A nanobody against the THUMP domain of a probable tRNA sulfurtransferase

The target was the THUMP domain of a probable tRNA sulfurtransferase from Streptococcus agalactiae serotype V, and the binder was a 118-residue nanobody. All structures and binding outcomes were computed predictions, not measurements. Numbering runs sequentially along each chain and follows no antibody scheme.

Target sequence: HEVAESLKEIFGIQAFSPSFKVEKNVDTLVKAVQEIMTSVYKDGMTFKITAKRSDHSFELDSRALNHTLGDAVFSVLPNIKAQMKQPDINLKVEIRDEAAYISYED

Starting design: EVQLVESGGGLVQPGGSLTLSCAASGFTSPPKFMAWYRQAPGKKRELVAGVLLKGLAAYMDSVKGRFTISRDNAKNSVYLQMNSLRAEDTAVYYCAANENLGSGNAYWGQGTLVTVSS

Backbone model:
Amino acid sequence: HEVAESLKEIFGIQAFSPSFKVEKNVDTLVKAVQEIMTSVYKDGMTFKITAKRSDHSFELDSRALNHTLGDAVFSVLPNIKAQMKQPDINLKVEIRDEAAYISYED
Amino acid sequence: EVQLVESGGGLVQPGGSLTLSCAASGFTSPPKFMAWYRQAPGKKRELVAGVLLKGLAAYMDSVKGRFTISRDNAKNSVYLQMNSLRAEDTAVYYCAANENLGSGNAYWGQGTLVTVSS
């Protein structure tokens, strides 16, 4: 545990998850989620989609977003497992007034 | 052997522009994530901007609207266009490449110094 944290500090990497700005439409969100997940995934990892909306006028509510984006992940990573508690990848999707933002926690 | 070579750093006045370039060699396939980090004296290295294979980009808040990251997968190169530069942008900028986003083997360049000063 301490060795892994020391290696991060030796490399000088600040713990900062990138946040990807995406147009507010479902097809673009699906494609972005798929690219991010295939870029992060290693065999055996589990995932969760956490969607929220500060823009409540978006065409899908948070529950529909979770379902749609989760299905999109399974379509490109058919062996991945969902895990609601302590997932290896928590993909956060936020729909705001100006855009959507996707980030992850590993 | 993987190598990342940065170029384009220098001295520029506030409000000016610079383009940083990074050429990667030794990869058998284009890395899934390429990024620019920066480190100012006495501070931890921080992610400035990153870009995935298909061009999806992420930026730190303080550079959004001023910096643009792009990549050329045929040349295994990543670029950072920096506009409206401020004194706080002064740092050594490092190119980085990862096979996978987040965790995994990171490859680093030697860094290129950007100084924003009147």

The starting design laid CDR2 across a hydrophobic patch formed by target P18, the strand residue F20 and the helical residues A32 and I36. Binder L52, L56 and A58 covered this patch, while the backbone of binder L53 and K54 hydrogen-bonded to target E35. Further along the helix, K32 of CDR1 bonded to the backbone of target T38, and N100 and L101 of CDR3 to that of target S39. Framework residues R45, L47 and W108 met the target between F11 and P18.

1. The first substitution, S103->E, replaced a CDR3 serine that grazed target K42. It was predicted to render the binder less potent at binding than the starting design. No reliable pose emerged, so the contacts could not explain why glutamate failed to profit from the nearby lysine. Serine stayed.

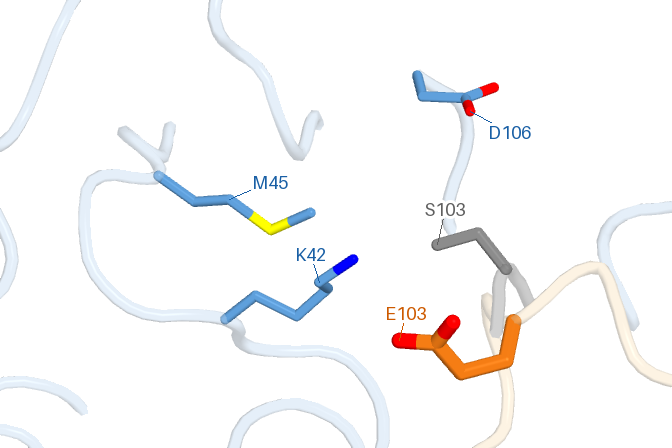
S103->E beside target K42, M45 and D106, with the old side chain gray, the new one orange and target residues blue. In every panel, a dashed line is a polar contact in that particular model; the text goes by what most predictions agree on, which may be fewer bonds.

2. N100->Q lengthened a CDR3 amide that hydrogen-bonded to the backbone of target S39. The substitution was notable for scarcely moving predicted binding. Glutamine bonded instead to the backbone of target Y41 and lay against K42, probably trading one interaction for others of similar worth. Asparagine was retained.

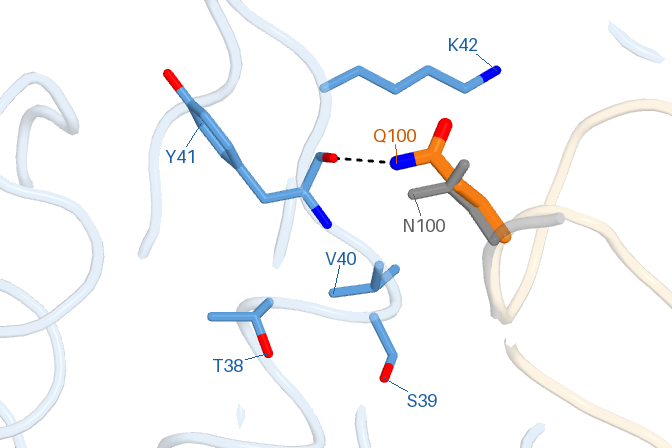
N100->Q with the target segment from T38 to K42.

3. A57->W put a large aromatic ring in CDR2, where alanine had only brushed target F20 and K21. In the model, it appeared to leave the binder worse at binding, and it was dropped. The complex could not be placed with confidence, but there may have been too little room for an indole beside the target strand.

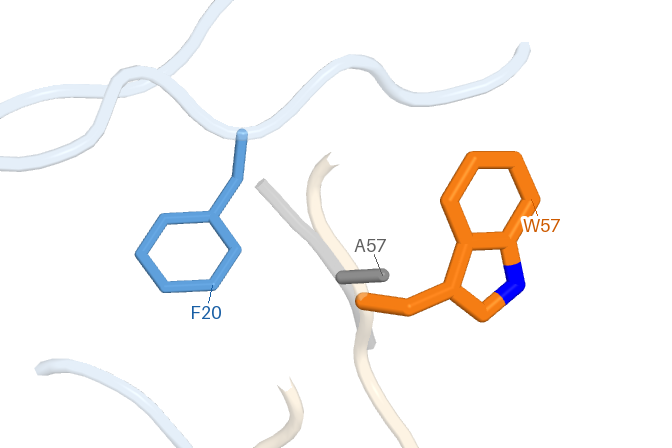
A57->W next to target F20.

4. A58->G removed a CDR2 methyl group that rested on target P18 and F20. With it, the binder was predicted to bind about as tightly as before. Glycine made only faint contact, but the pose shifted: binder Y59 gained a backbone-to-backbone hydrogen bond with target S19, and binder W108 reached target L7. These gains may have offset the lost packing. Alanine stayed.

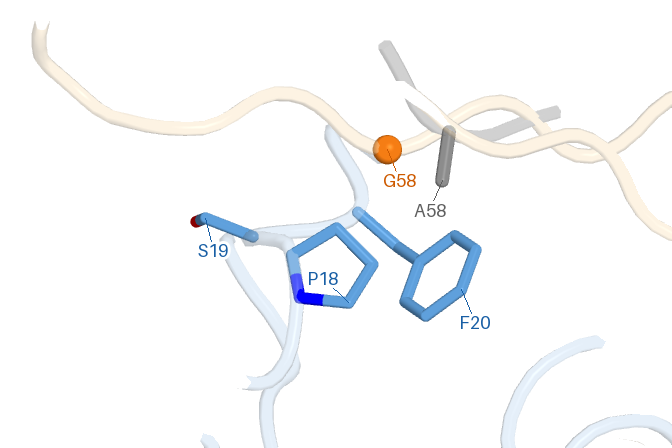
A58->G with target P18, S19 and F20.

5. K32->S shortened the CDR1 lysine that bonded to the backbone of target T38 and leaned on S39. It rendered the modelled binder less potent at binding than the best design so far and was set aside. Serine hardly reached target S39, the pose moved, and binder L101 lost its packing against that same residue. The lysine's reach probably helped to hold the binder against the end of the helix.

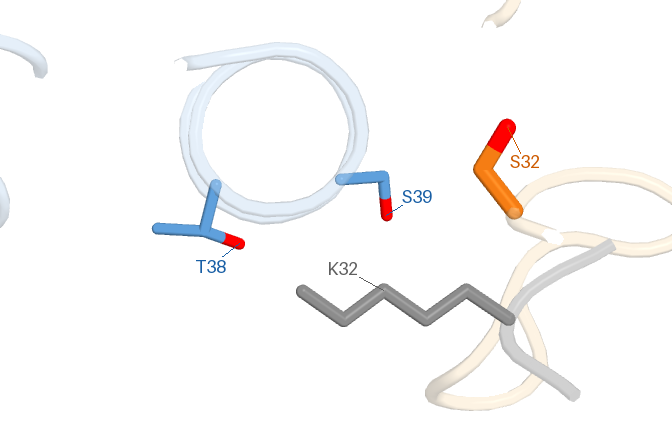
K32->S with target T38 and S39.

6. L53->Y changed a CDR2 residue that bonded to target E35 through its backbone. It was of interest because predicted binding hardly changed. Tyrosine only skimmed E35, suggesting that neither side chain contributed much to the interface. Leucine was kept.

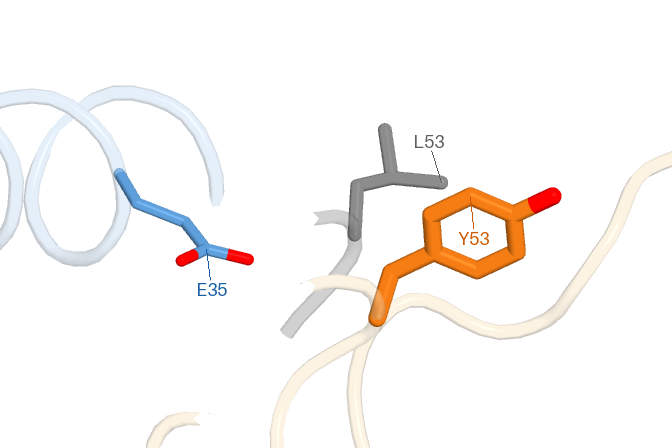
L53->Y beside target E35.

7. L101->P altered the CDR3 leucine that nestled among target P18, F20, S39, V40 and Y104 and shared a backbone hydrogen bond with S39. In the model, the binder appeared worse at binding and had no dependable pose. Proline lacks both leucine's reach and a backbone NH, and it constrains a loop, so packing, hydrogen bonding or loop shape could each have suffered. Leucine remained.

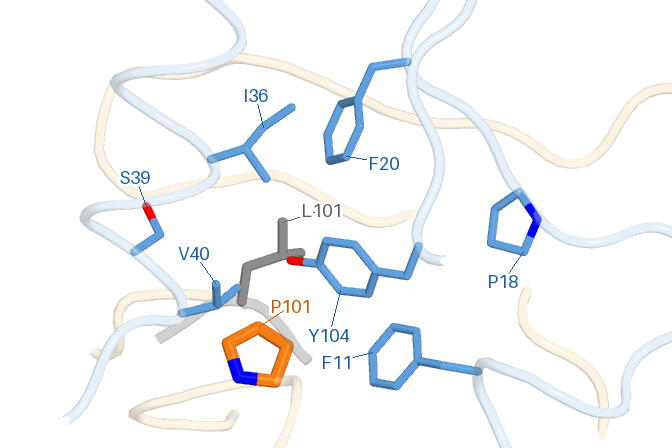
L101->P among target P18, F20, S39, V40 and Y104.

8. L56->K introduced a charge where a CDR2 leucine lay against target F20, A32 and I36. With it, the binder was predicted to bind far less tightly, and it was discarded. No trustworthy pose was found. The likely cost was that of stripping water from an ammonium group to place it among nonpolar side chains.

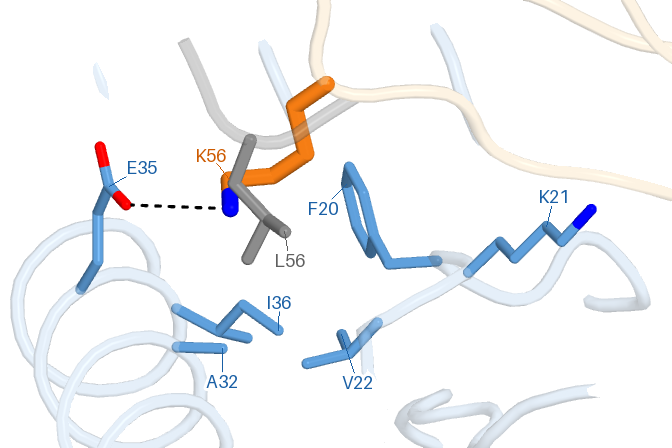
L56->K with target F20, V22, A32, E35 and I36.

9. G104->K added a long, basic side chain at a CDR3 position that had no steady contact with the target. It was predicted to render the binder more potent at binding, and the variant became the best design so far. The lysine came only into glancing contact with target E2. Charge attraction or a less flexible loop may have helped, but so slight a contact did not settle the cause.

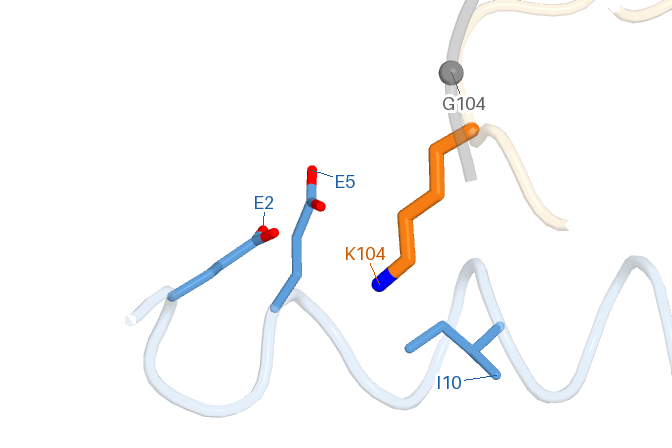
G104->K near target E2, E5 and I10, with the old binder laid onto the new pose.

10. N100->Y was made in the design carrying K104, where binder N100 only lightly touched target S39, Y41 and K42. The result was worth noting, because the much larger side chain left computed binding about level. Tyrosine settled against target K42, while binder L47 lost its contact with target P18. As with glutamine, the position seemed to accept another side chain without profiting, and asparagine stayed.

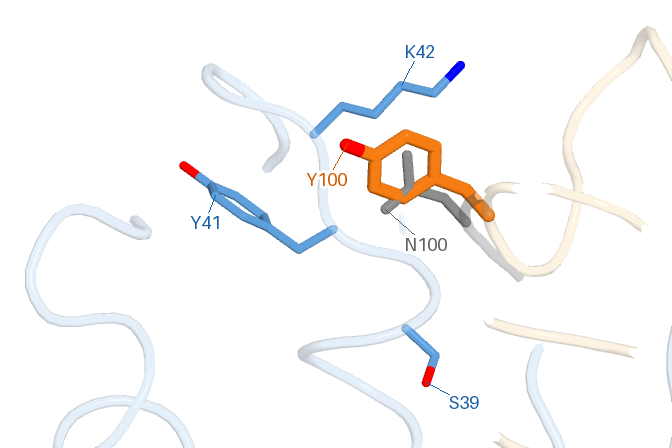
N100->Y with target S39, Y41 and K42.

11. A58->T gave a hydroxyl and an extra methyl group to the CDR2 residue sitting on target P18 and F20. In the model, it appeared to leave the binder better at binding, and it was carried forward with K104. Threonine kept both contacts and added a hydrogen bond to the backbone of target S19, although binder L47 came away from target P18. The gain plausibly came from satisfying a polar backbone group within an otherwise nonpolar patch.

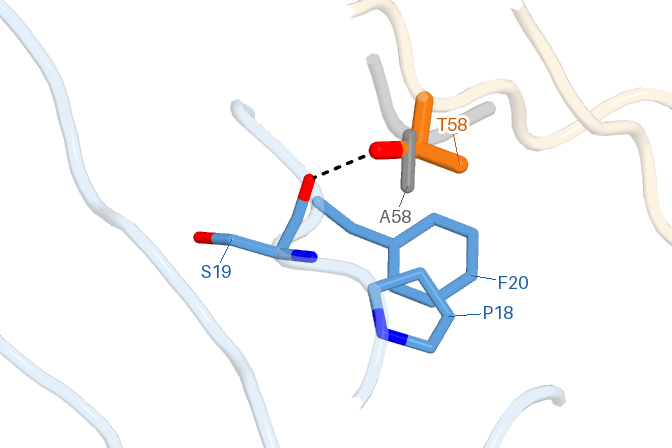
A58->T with target P18, S19 and F20.

12. F33->D replaced a CDR1 phenylalanine that made no persistent contact with the target. With it, the binder was expected to bind far less tightly, and phenylalanine was retained. There was no reliable pose, and the contacts did not explain the loss. The ring may have supported the binder's own loops in a way that a small, charged side chain could not.

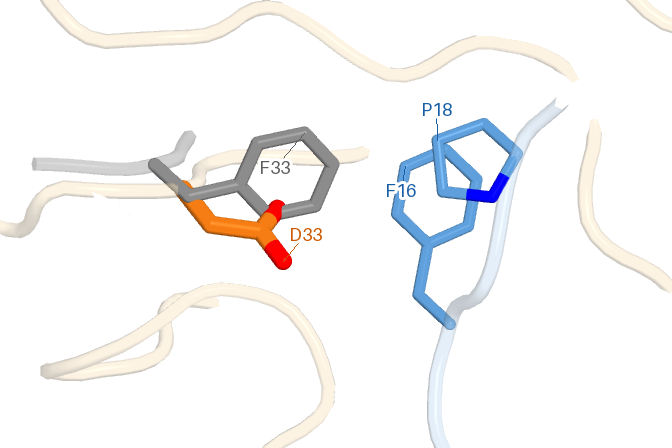
F33->D with target F16 and P18.

13. A57->G trimmed the CDR2 alanine at the fringe of target F20. It rendered the modelled binder about as potent at binding as the best design so far and was not adopted. Glycine kept the same marginal contact. Taken with the tryptophan trial, this suggested a position where being small mattered more than the methyl group did.

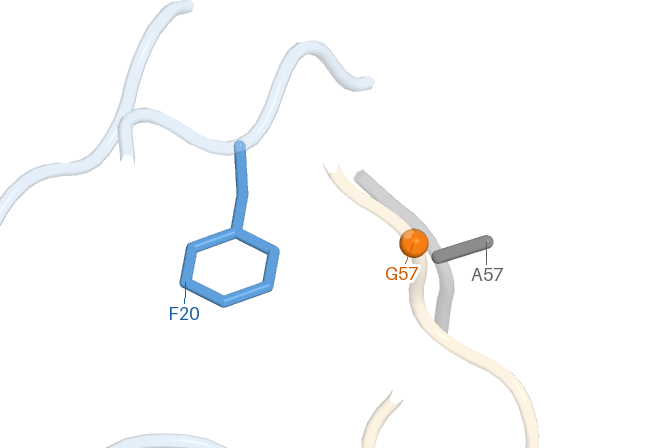
A57->G next to target F20.

14. T58->V exchanged hydroxyl for methyl in the CDR2 threonine that covered target P18 and F20 and bonded to the backbone of S19. The substitution deserved attention because it greatly impaired predicted binding. Valine pressed against all three residues without the hydrogen bond, the pose shifted, and binder N100 lost its bonds to the backbone of target S39 and Y41. Since alanine and glycine had been tolerated without a hydroxyl, valine probably did additional harm by crowding a polar backbone with a methyl group. Threonine stayed.

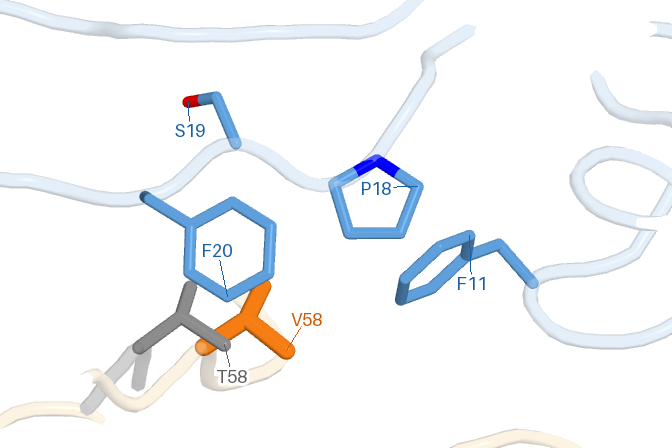
T58->V with target F11, P18, S19 and F20.

15. L52->I moved the branch point of a CDR2 side chain that fitted against target F20, E35 and I36. In the model, it appeared to leave the binder worse at binding, and leucine was kept. Isoleucine touched the same residues, but the pose moved and the backbone of binder K54 lost its hydrogen bond to target E35. Branching nearer the main chain may have changed how the loop sat on the helix.

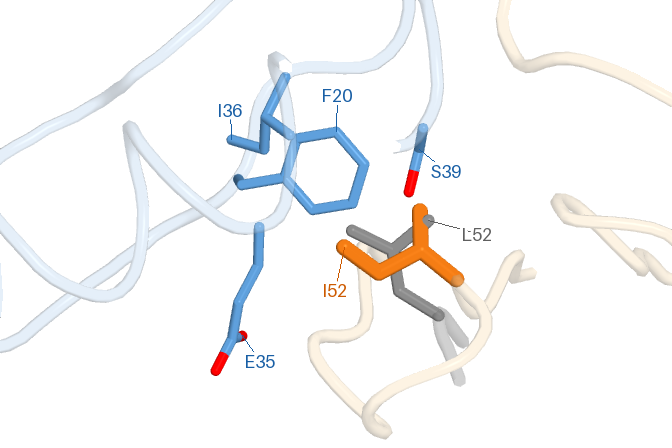
L52->I with target F20, E35, I36 and S39.

16. S103->D placed a short acidic side chain in CDR3, where serine still only grazed target K42. With it, the binder was predicted to bind more tightly, and the variant became the best design so far. Aspartate formed a salt bridge with K42, which apparently outweighed the loss of contact between binder L101 and target F20 as the pose adjusted. Glutamate had offered the same charge in trial 1, so length may have mattered, although that earlier binder also lacked K104 and T58.

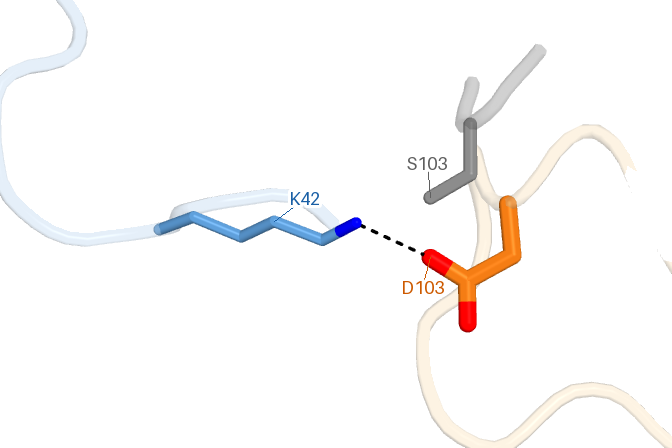
S103->D beside target K42.

17. G102->A added a methyl group to a CDR3 glycine in loose contact with target V40, Y104 and D106. It was predicted to render the binder about as potent at binding as the best design so far. Alanine fitted against target V40 and Y104, and binder N100 also gained contact with V40. The added packing brought no evident benefit, for reasons the contacts did not reveal, and glycine remained.

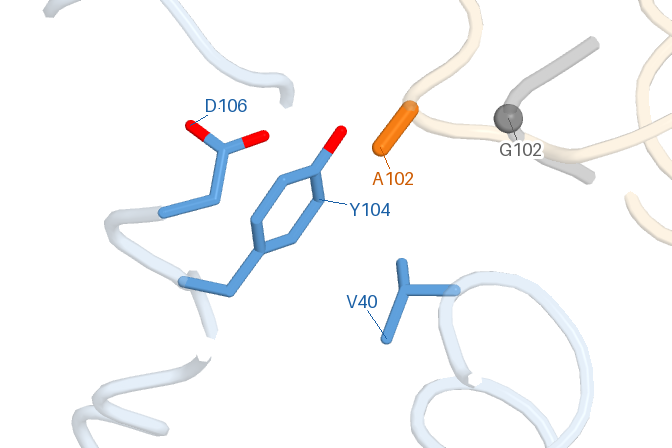
G102->A with target V40, Y104 and D106.

18. T58->A restored the original CDR2 residue in place of the threonine that lay on target P18 and F20 and bonded to the backbone of S19. The reversal was informative because it impaired computed binding. Alanine kept the packing but lost the hydrogen bond, and a new contact between binder Y37 and target F16 did not make up for it. This supported the inference that the hydroxyl gave threonine its advantage, and threonine was retained.

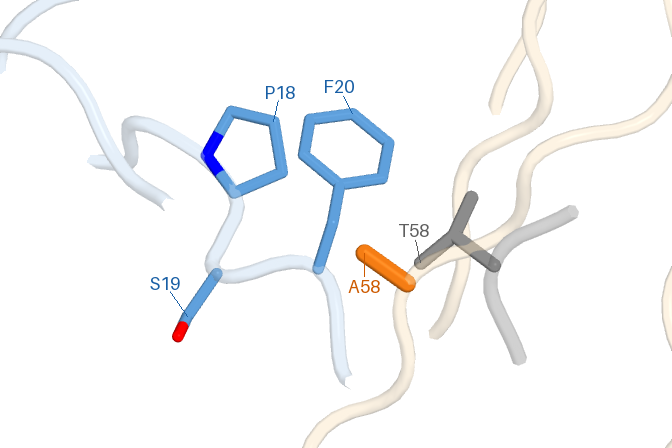
T58->A with target P18, S19 and F20.

The best design overall was that of trial 16, which carried A58->T, S103->D and G104->K. It was predicted to bind far better than the starting design, and its interface was modelled with confidence.

Final design: EVQLVESGGGLVQPGGSLTLSCAASGFTSPPKFMAWYRQAPGKKRELVAGVLLKGLATYMDSVKGRFTISRDNAKNSVYLQMNSLRAEDTAVYYCAANENLGDKNAYWGQGTLVTVSS

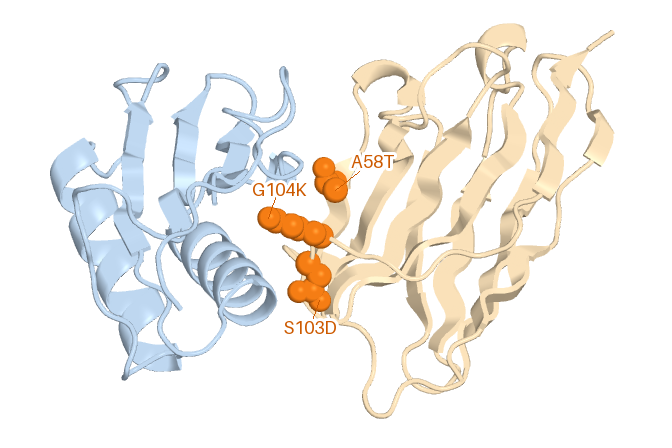
The whole final complex, with the target pale blue, the binder pale orange and the side chains that differ from the start as orange spheres.

The predictions favored a binder with a hydrophobic center, carried by leucines. Binder L52 and L56 covered target F20 and the adjoining helix around I36, while binder L101 lay against target S39, V40 and Y104. Around this center they favored polar groups of suitable reach: a lysine at binder position 32 for the backbone of target T38, a threonine at 58 for the backbone of target S19, and an aspartate at 103 for target K42. Main-chain hydrogen bonds from binder K54 to target E35 and from binder L101 to target S39 completed the fit. Lysine at binder position 104 and phenylalanine at 33 were also preferred, although direct contacts explained neither.

The predictions weighed most heavily against lysine at binder position 56, aspartate at 33 and valine at 58. They also disfavored serine at 32, isoleucine at 52, tryptophan at 57, proline at 101 and, in the starting design, glutamate at 103. Binder positions 53, 100 and 102 accepted the alternatives tried without gain. On this surface, the modelled binder seemed to profit more from a well-placed hydrogen bond or charge than from added bulk.